The target is thiosulfate sulfurtransferase from a Marinimicrobia bacterium.

Target sequence: MSFQDISIKDFKRDLKHKALIIDIRDEESYHRGNISGSVNYNSEDIIKLIEESVKKEQRNKNIVICCYHGNSSRKVASFLSENGFNNIYSLIGGFSAWQNS

Starting minibinder: MSSDEVIKFIIRRLNEKAREYGSADLLVLVHKVILAKRRGKSLEEIFNIVRDFIAEARRRGIPREIIQAAIDVLEEGERKA

Computed backbone of the complex, before any changes:
């Protein structure tokens, strides 16, 4: 199972309006600035997402993972795809790229 | 300490190390351990997850301080078990 990288441009065009946007940064960083419509998930929230997604339609939901610079989000996206999620994306460049876009 | 208490300790310490080092590898290790705990895995199975991480991290050339952080948490957990 694998995830997809997505650029800021493609994210804005194709996914921002419909995807679950998960920000995995620490709470302080999230509150200082985040992508509008995103939700902040800690590690327990990631596992709850897996546990709650036993139904097929939940596994096909578009999910975009955002971190600071794009590295952690790729690894978390990979972890989620290994655990049954079919439409996982990692935001290239993370929140840093979002801010500069 | 009970097995549950040791597992919670491991999760807390690994999470602290993941934040301290900004390590994506340690963050995913935290996720794997939490998932294993939620699925009812034994403490020994949890220790093996961390041991497997250490072995794989050495093969992949992960920075020594990240590997050492995982080793330190494992050893702390083993002492408490």
């Amino acid at each position: 199972m694998s995830f997809q990288d997505i650029s800021i441009k493609d994210f804005k065009r194709d996914l921002k309006h419909k995807a679950l946007i998960i920000d995995i940064r620490d709470e302080e960083s999230y509150h200082r600035g985040n992508i509008s419509g995103s939700v902040n998930y800690n590690s327990e929230d990631i596992i709850k997402l897996i546990e709650e997604s036993v139904k097929k339609e939940q596994r096909n939901k578009n999910i975009v993972i955002c971190c600071y610079h794009g590295n952690s989000s790729r690894k978390v996206a990979s972890f989620l795809s290994e655990n049954g999620f079919n439409n996982i994306y990692s935001l290239i460049g993370g929140f840093s790229a979002w801010q500069n876009s | 300490m009970s097995s549950d208490e040791v597992i919670k300790f491991i999760i807390r310490r690994l999470n602290e190390k993941a934040r301290e080092y900004g390590s994506a590898d340690l963050l995913v290790l935290v996720h794997k351990v939490i998932l294993a705990k939620r699925r009812g895995k034994s403490l020994e199975e949890i220790f093996n997850i961390v041991r497997d991480f250490i072995a794989e991290a050495r093969r992949r050339g992960i920075p020594r301080e990240i590997i050492q952080a995982a080793i330190d948490v494992l050893e702390e957990g083993e002492r408490k078990a």

Every structure and binding outcome here is a computed prediction, and none has been checked by experiment.

## Design 1

Say we engineer R19→F + I34→V into the starting binder, our first reference. Gain, loss, or no real change in binding? A large predicted loss. In the reference, R19 on the binder's first helix grazes target D26, while I34 on its second helix rests against target S43, E44 and I47. The variant cannot be placed reliably on the target, so contacts cannot tell us which change is responsible.

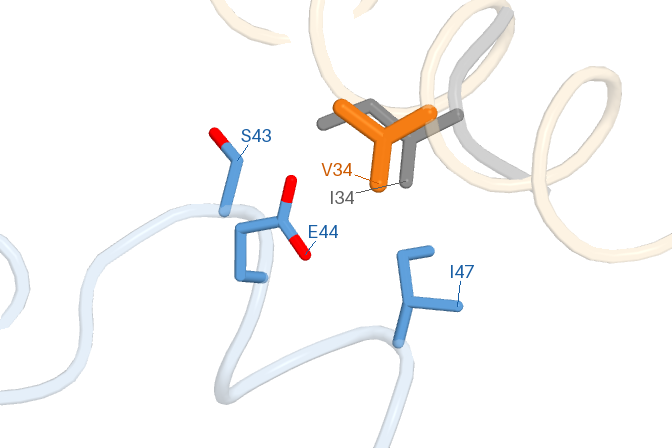
I34→V beside target S43, E44 and I47, with the old side chain gray, the new one orange and target residues blue. These views use one predicted model apiece and draw its polar contacts as dashes; the text counts only contacts that most of the models share.

## Design 2

What would you expect from A24→G + I34→V? Expect stronger binding, probably. Binder A24, on the second helix, lies against target S72 and K75; glycine instead makes a backbone hydrogen bond to S72. The shorter V34 keeps target E44 and I47 but lets go of S43. Binder L27 and V28 now reach target V76, and binder R38 reaches I47. Smaller side chains may let the helix settle closer, though neither change can take sole credit. This becomes the reference.

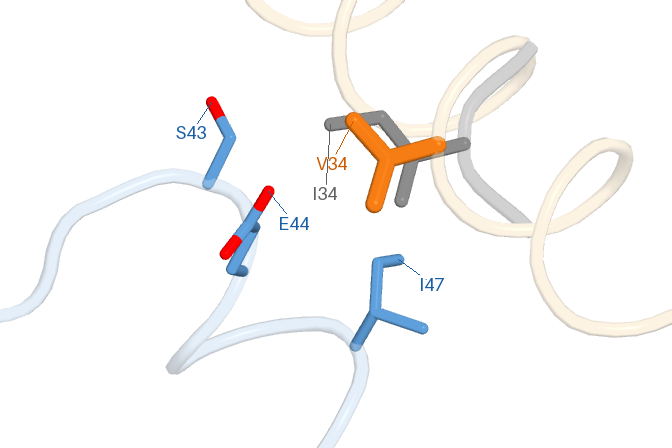
I34→V with target S43, E44 and I47.

## Design 3

In which direction does L27→M + H31→W shift affinity? Sharply downward, by prediction. Binder L27 sits against target V76, whereas methionine only brushes V76 and I24. W31 keeps the histidine's hydrogen bond to target S43 and its packing with S43, I46, V76 and F79, and binder L35 gains target I50. Looser packing at 27 or excess bulk at 31 could be the cost.

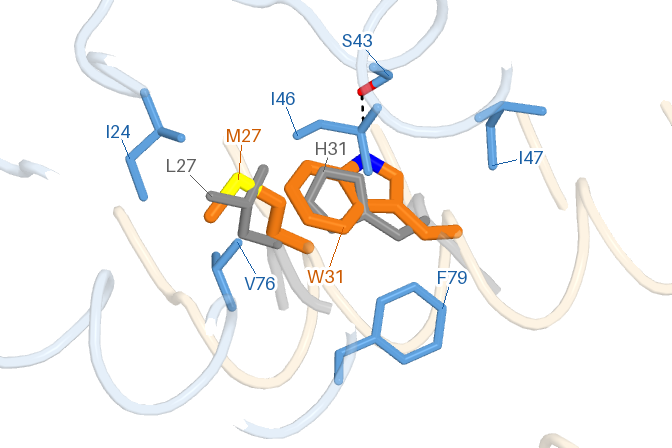
L27→M + H31→W among target I24, S43, I46, V76 and F79.

## Design 4

Gain, loss or no change from N15→D + V30→A? Essentially no predicted change. On the binder's first helix, D15 turns a glancing contact with target S43 into a hydrogen bond. Binder position 30 only skims S43 with either side chain, and binder R38 picks up target K48. The added contacts bring no evident benefit, and the reference stays.

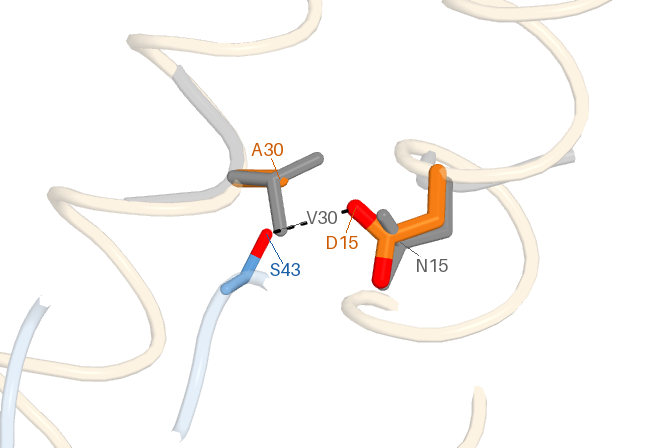
N15→D + V30→A around target S43.

## Design 5

Up, down, or flat: binding after N15→D + H31→S? Up, in the prediction. Binder D15 again hydrogen-bonds to target S43. S31 gives up the histidine's bond to that serine and lies against target I47 and F79. Binder L27 spreads onto target I24 and S43, and the backbone of binder G22 bonds to target S72. Perhaps D15 takes over at S43 while the small serine allows a closer fit. Both changes enter the reference.

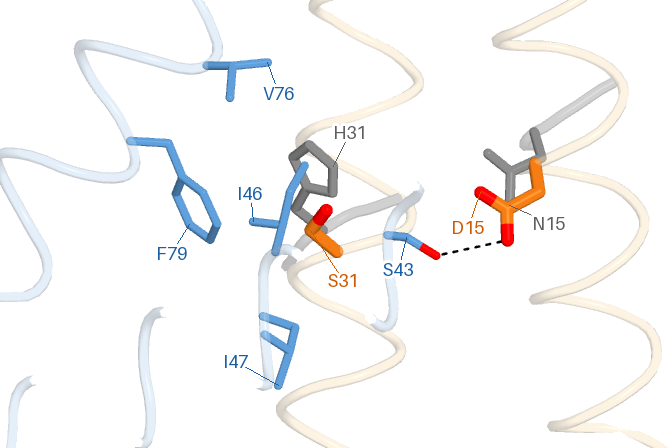
N15→D + H31→S with target S43, I46, I47, V76 and F79.

## Design 6

Is the R38→L variant worth pursuing for binding? No, it is predicted to bind worse. R38, on the binder's second helix, forms salt bridges with target E44 and E51 and leans on I47. Leucine has no charge and hardly reaches I47, and binder V28 also loses target K75. Pairing with the glutamates appears to outweigh the arginine's closeness to the target's positive K48.

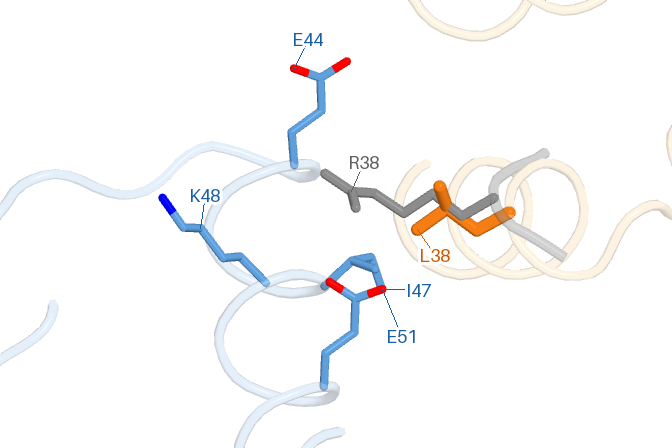
R38→L near target E44, I47, K48 and E51.

## Design 7

Say we build in G24→W + R38→V. Gain, loss, or no real change? A heavy computed loss. No dependable bound arrangement emerges, so we must reason from the old contacts. Tryptophan may not fit where the binder's backbone bonds to target S72, and valine cannot replace the salt bridges to target E44 and E51.

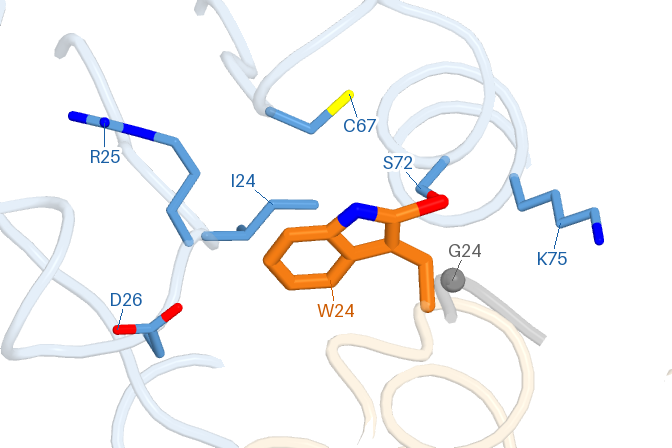
G24→W near target I24, R25, D26, C67, S72 and K75.

## Design 8

What would you expect if L27→F were applied to the binder? Expect roughly unchanged binding. The ring keeps leucine's contacts with target I24, S43, I46 and V76 and adds N42. Binder S31 and the F27 backbone gain hydrogen bonds to S43, but binder D15 loses its own, and R38 stops packing against target E51. Gains and losses seem to cancel, and the reference keeps leucine.

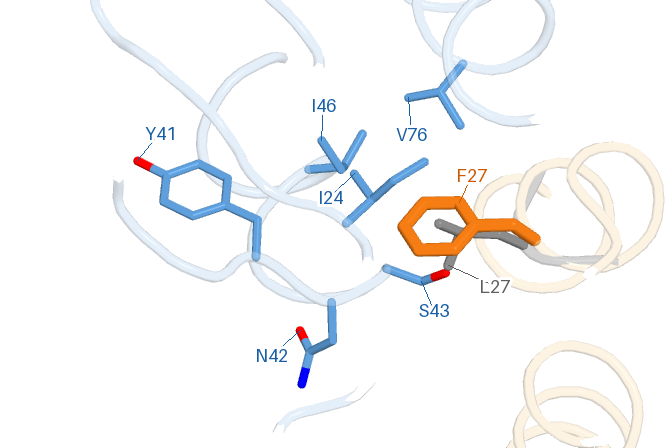
L27→F among target I24, N42, S43, I46 and V76.

## Design 9

Which way does V28→R + L35→M move affinity? Downward; it is predicted to drop steeply. On the binder's second helix, V28 nestles against target K75, V76 and F79, and L35 against I47. The variant has no trustworthy placement. Arginine would bring positive charge to a largely hydrophobic patch beside a lysine, a plausible problem, but the methionine may contribute too.

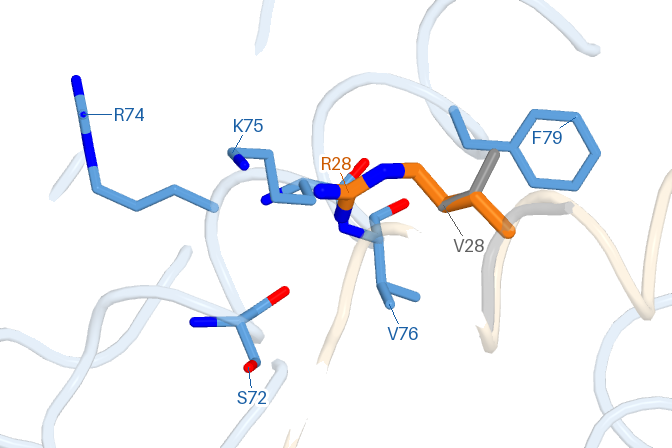
V28→R, overlaid on the reference pose, with target S72, R74, K75, V76 and F79.

## Design 10

Gain, loss or no change from V28→A? A large modelled loss. Where valine meets target K75, V76 and F79, alanine merely grazes K75. Other contacts go too: binder R19 with target D26, G22 with target S72, and L27 with target I46. Valine's bulk seems to seat this whole stretch of the binder.

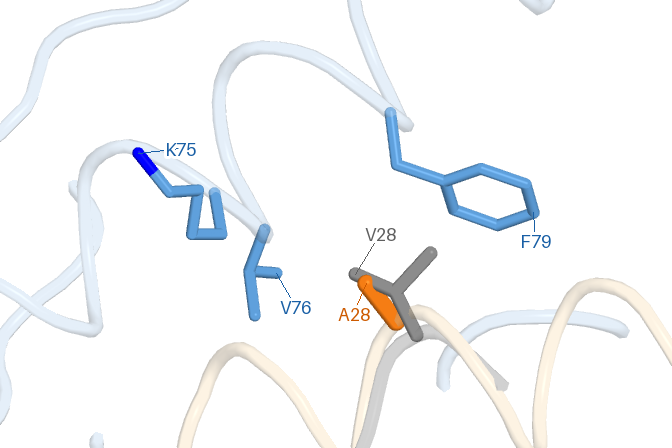
V28→A facing target K75, V76 and F79.

## Design 11

Is binding up, down, or flat after D25→E + K32→D? Far down, by prediction. On the binder's second helix, E25 still touches target K75 but lacks the aspartate's salt bridge. Binder K32 lies along target F79, which D32 scarcely reaches. A short, charged side chain is probably a poor substitute for lysine's hydrocarbon stem beside a ring, although the two changes are not separated here.

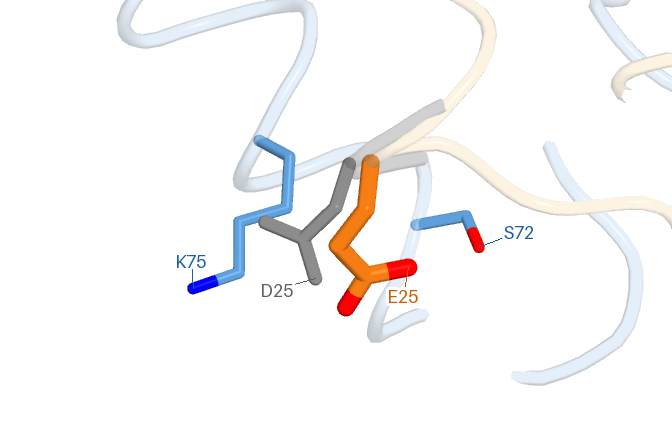
D25→E beside target S72 and K75.

## Design 12

Is D25→V + L27→F worth pursuing? No, its predicted binding is weaker. Binder F27 makes the same contacts as in design 8, where it is neutral alone, so suspicion falls on V25. Valine touches target K75 without a salt bridge, but charge need not be the reason: its branching next to the backbone also suits a helix poorly.

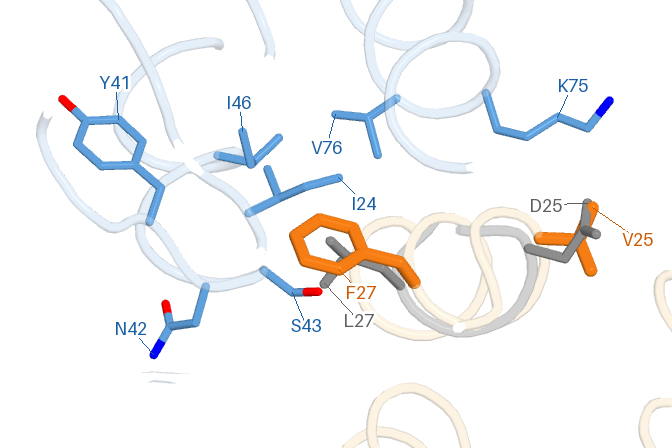
D25→V + L27→F with target I24, N42, S43, I46, K75 and V76.

## Design 13

Say we put L27→S into the binder. Gain, loss, or no real change? A severe predicted loss. Leucine fills the space among target I24, S43, I46 and V76, and with serine no convincing complex forms. A small polar group presumably cannot cover this mostly hydrophobic surface as leucine and phenylalanine do.

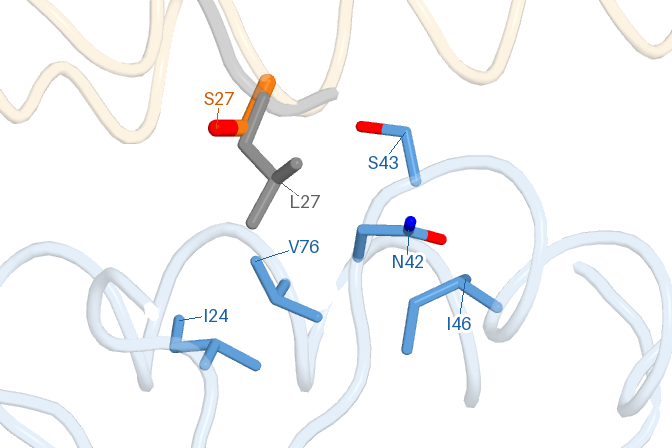
L27→S among target I24, N42, S43, I46 and V76.

## Design 14

What would you expect from I11→L? Expect weaker binding, likely. I11, on the binder's first helix, only brushes target E44, and leucine makes no lasting contact. Further along, binder D15 loses its hydrogen bond to target S43, and R19 leaves target D26. The effect may be indirect, through how this helix sits.

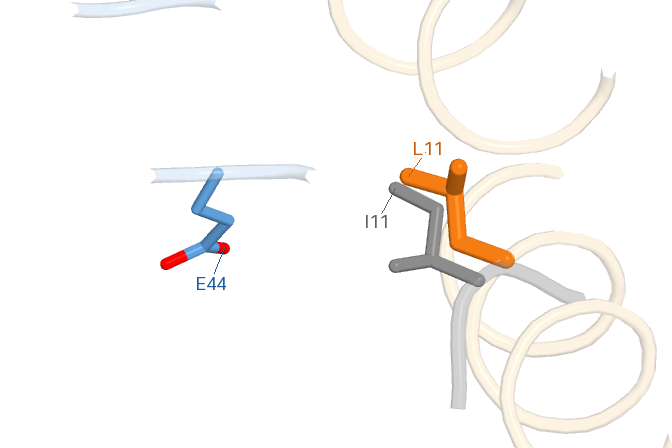
I11→L near target E44.

## Design 15

In which direction does V30→A alone shift affinity? Upward; predicted affinity rises. In this reference binder V30 presses on target S43, and alanine eases away. Binder D15 gains a hydrogen bond to the S43 backbone, V34 packs against that serine, and L27 reaches target N42. Removing bulk seems to let the neighbours close in. Design 4 shows no such benefit, but it has histidine at 31. A30 joins the reference.

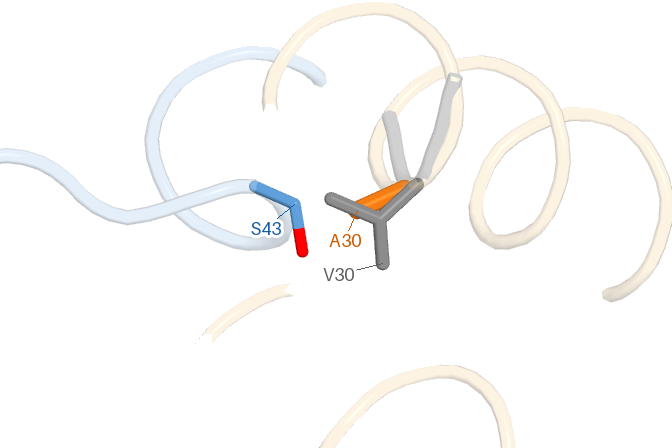
V30→A beside target S43.

## Design 16

Gain, loss or no change from D25→R? No real change is predicted. Arginine still lies against target K75, but like charges now meet where the aspartate makes a salt bridge. The contacts do not explain this tolerance, which suggests that the bridge adds little. The reference keeps D25.

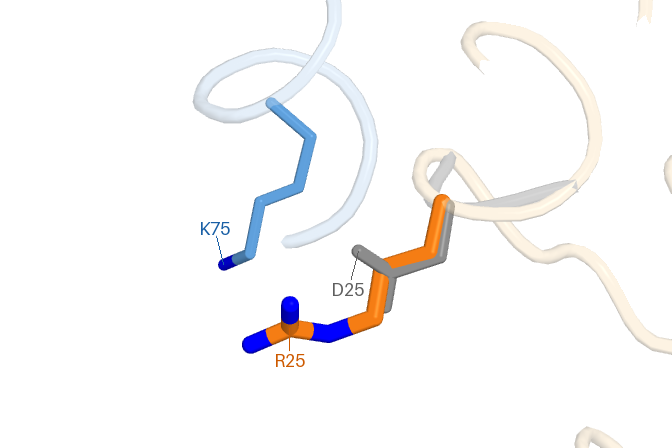
D25→R beside target K75.

## Design 17

Up, down, or flat: binding after I11→E + R38→I? Well down, as computed. Binder I11 skims target S43 and E44, and R38 bridges to target E44 and E51; neither replacement holds a steady contact. The binder shifts, pulling its R19 off target D26 and its V34 off target S43 and E44. Losing the bridges fits design 6, though a glutamate near E44 could add repulsion.

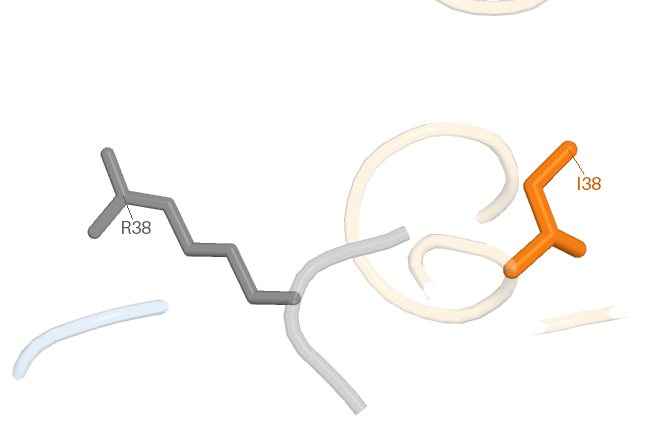
R38→I, with the old binder overlaid on the new pose and no target residue near enough to draw.

## Design 18

Is R19→F alone worth pursuing? Yes, it is predicted to bind better. Binder R19 rests only on target D26, while the ring lies across R25, D26 and N42, probably offering a broader packing surface. The same change is part of the large predicted loss in design 1, also alongside V34, so its value appears to depend on the changes adopted since. This is the new reference.

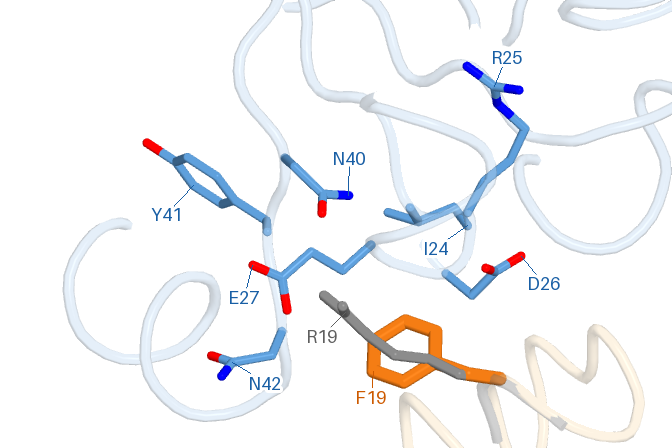
R19→F with target R25, D26, N42 and their neighbours.

## Design 19

Say we engineer D25→T + S31→M. Gain, loss, or no real change? A predicted loss. Binder T25 touches target K75 without the salt bridge. M31 adds target S43 and I46 to the serine's contacts, but binder L27 loses target N42 and I46, and V28 loses target V76. Methionine may prop the surfaces apart, or branched threonine may strain the helix; the pair leaves this open.

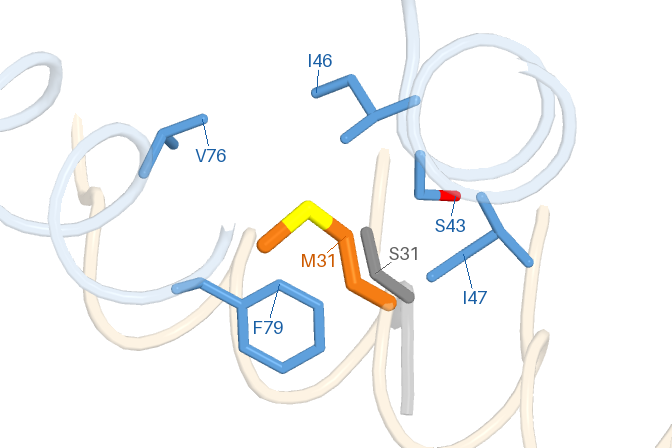
S31→M among target S43, I46, I47, V76 and F79.

## What this target wants

The best overall is design 18, carrying N15→D + R19→F + A24→G + V30→A + H31→S + I34→V. Its interface is modelled with confidence, and its predicted binding is far better than the starting binder's.

Final sequence: MSSDEVIKFIIRRLDEKAFEYGSGDLLVLASKVVLAKRRGKSLEEIFNIVRDFIAEARRRGIPREIIQAAIDVLEEGERKA

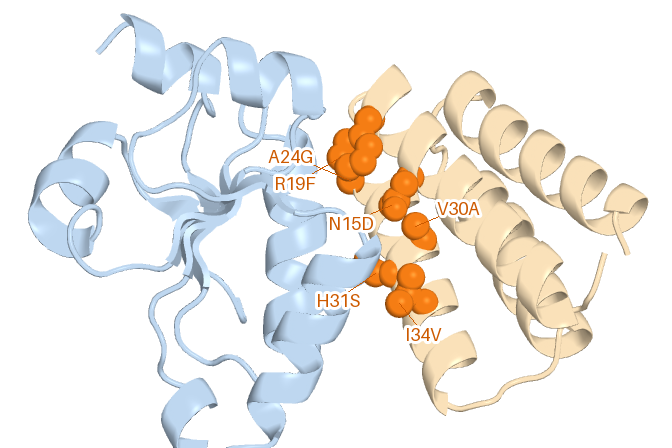
The final complex, with the target pale blue, the binder pale orange and side chains that differ from the start as orange spheres.

The predictions favor a hydrophobic centre on the binder's second helix: leucine or phenylalanine at 27 against target I24, I46 and V76, and valine at 28 against target K75, V76 and F79. Binder K32, V34 and L35 extend the packing over target F79 and I47, and arginine at 38 pairs with target E44 and E51. Around these, they favor small residues at binder positions 24, 30 and 31, though only the change at 30 is tested alone. On the first helix they favor keeping I11, with D15 bonding to target S43 and, in this trimmed setting, F19 across target R25, D26 and N42.

They argue against shrinking binder 27 or 28 or putting a hydrophobic residue at 38 and, less certainly, against bulk at 24 or 31 and valine or threonine at 25, where either aspartate or arginine serves.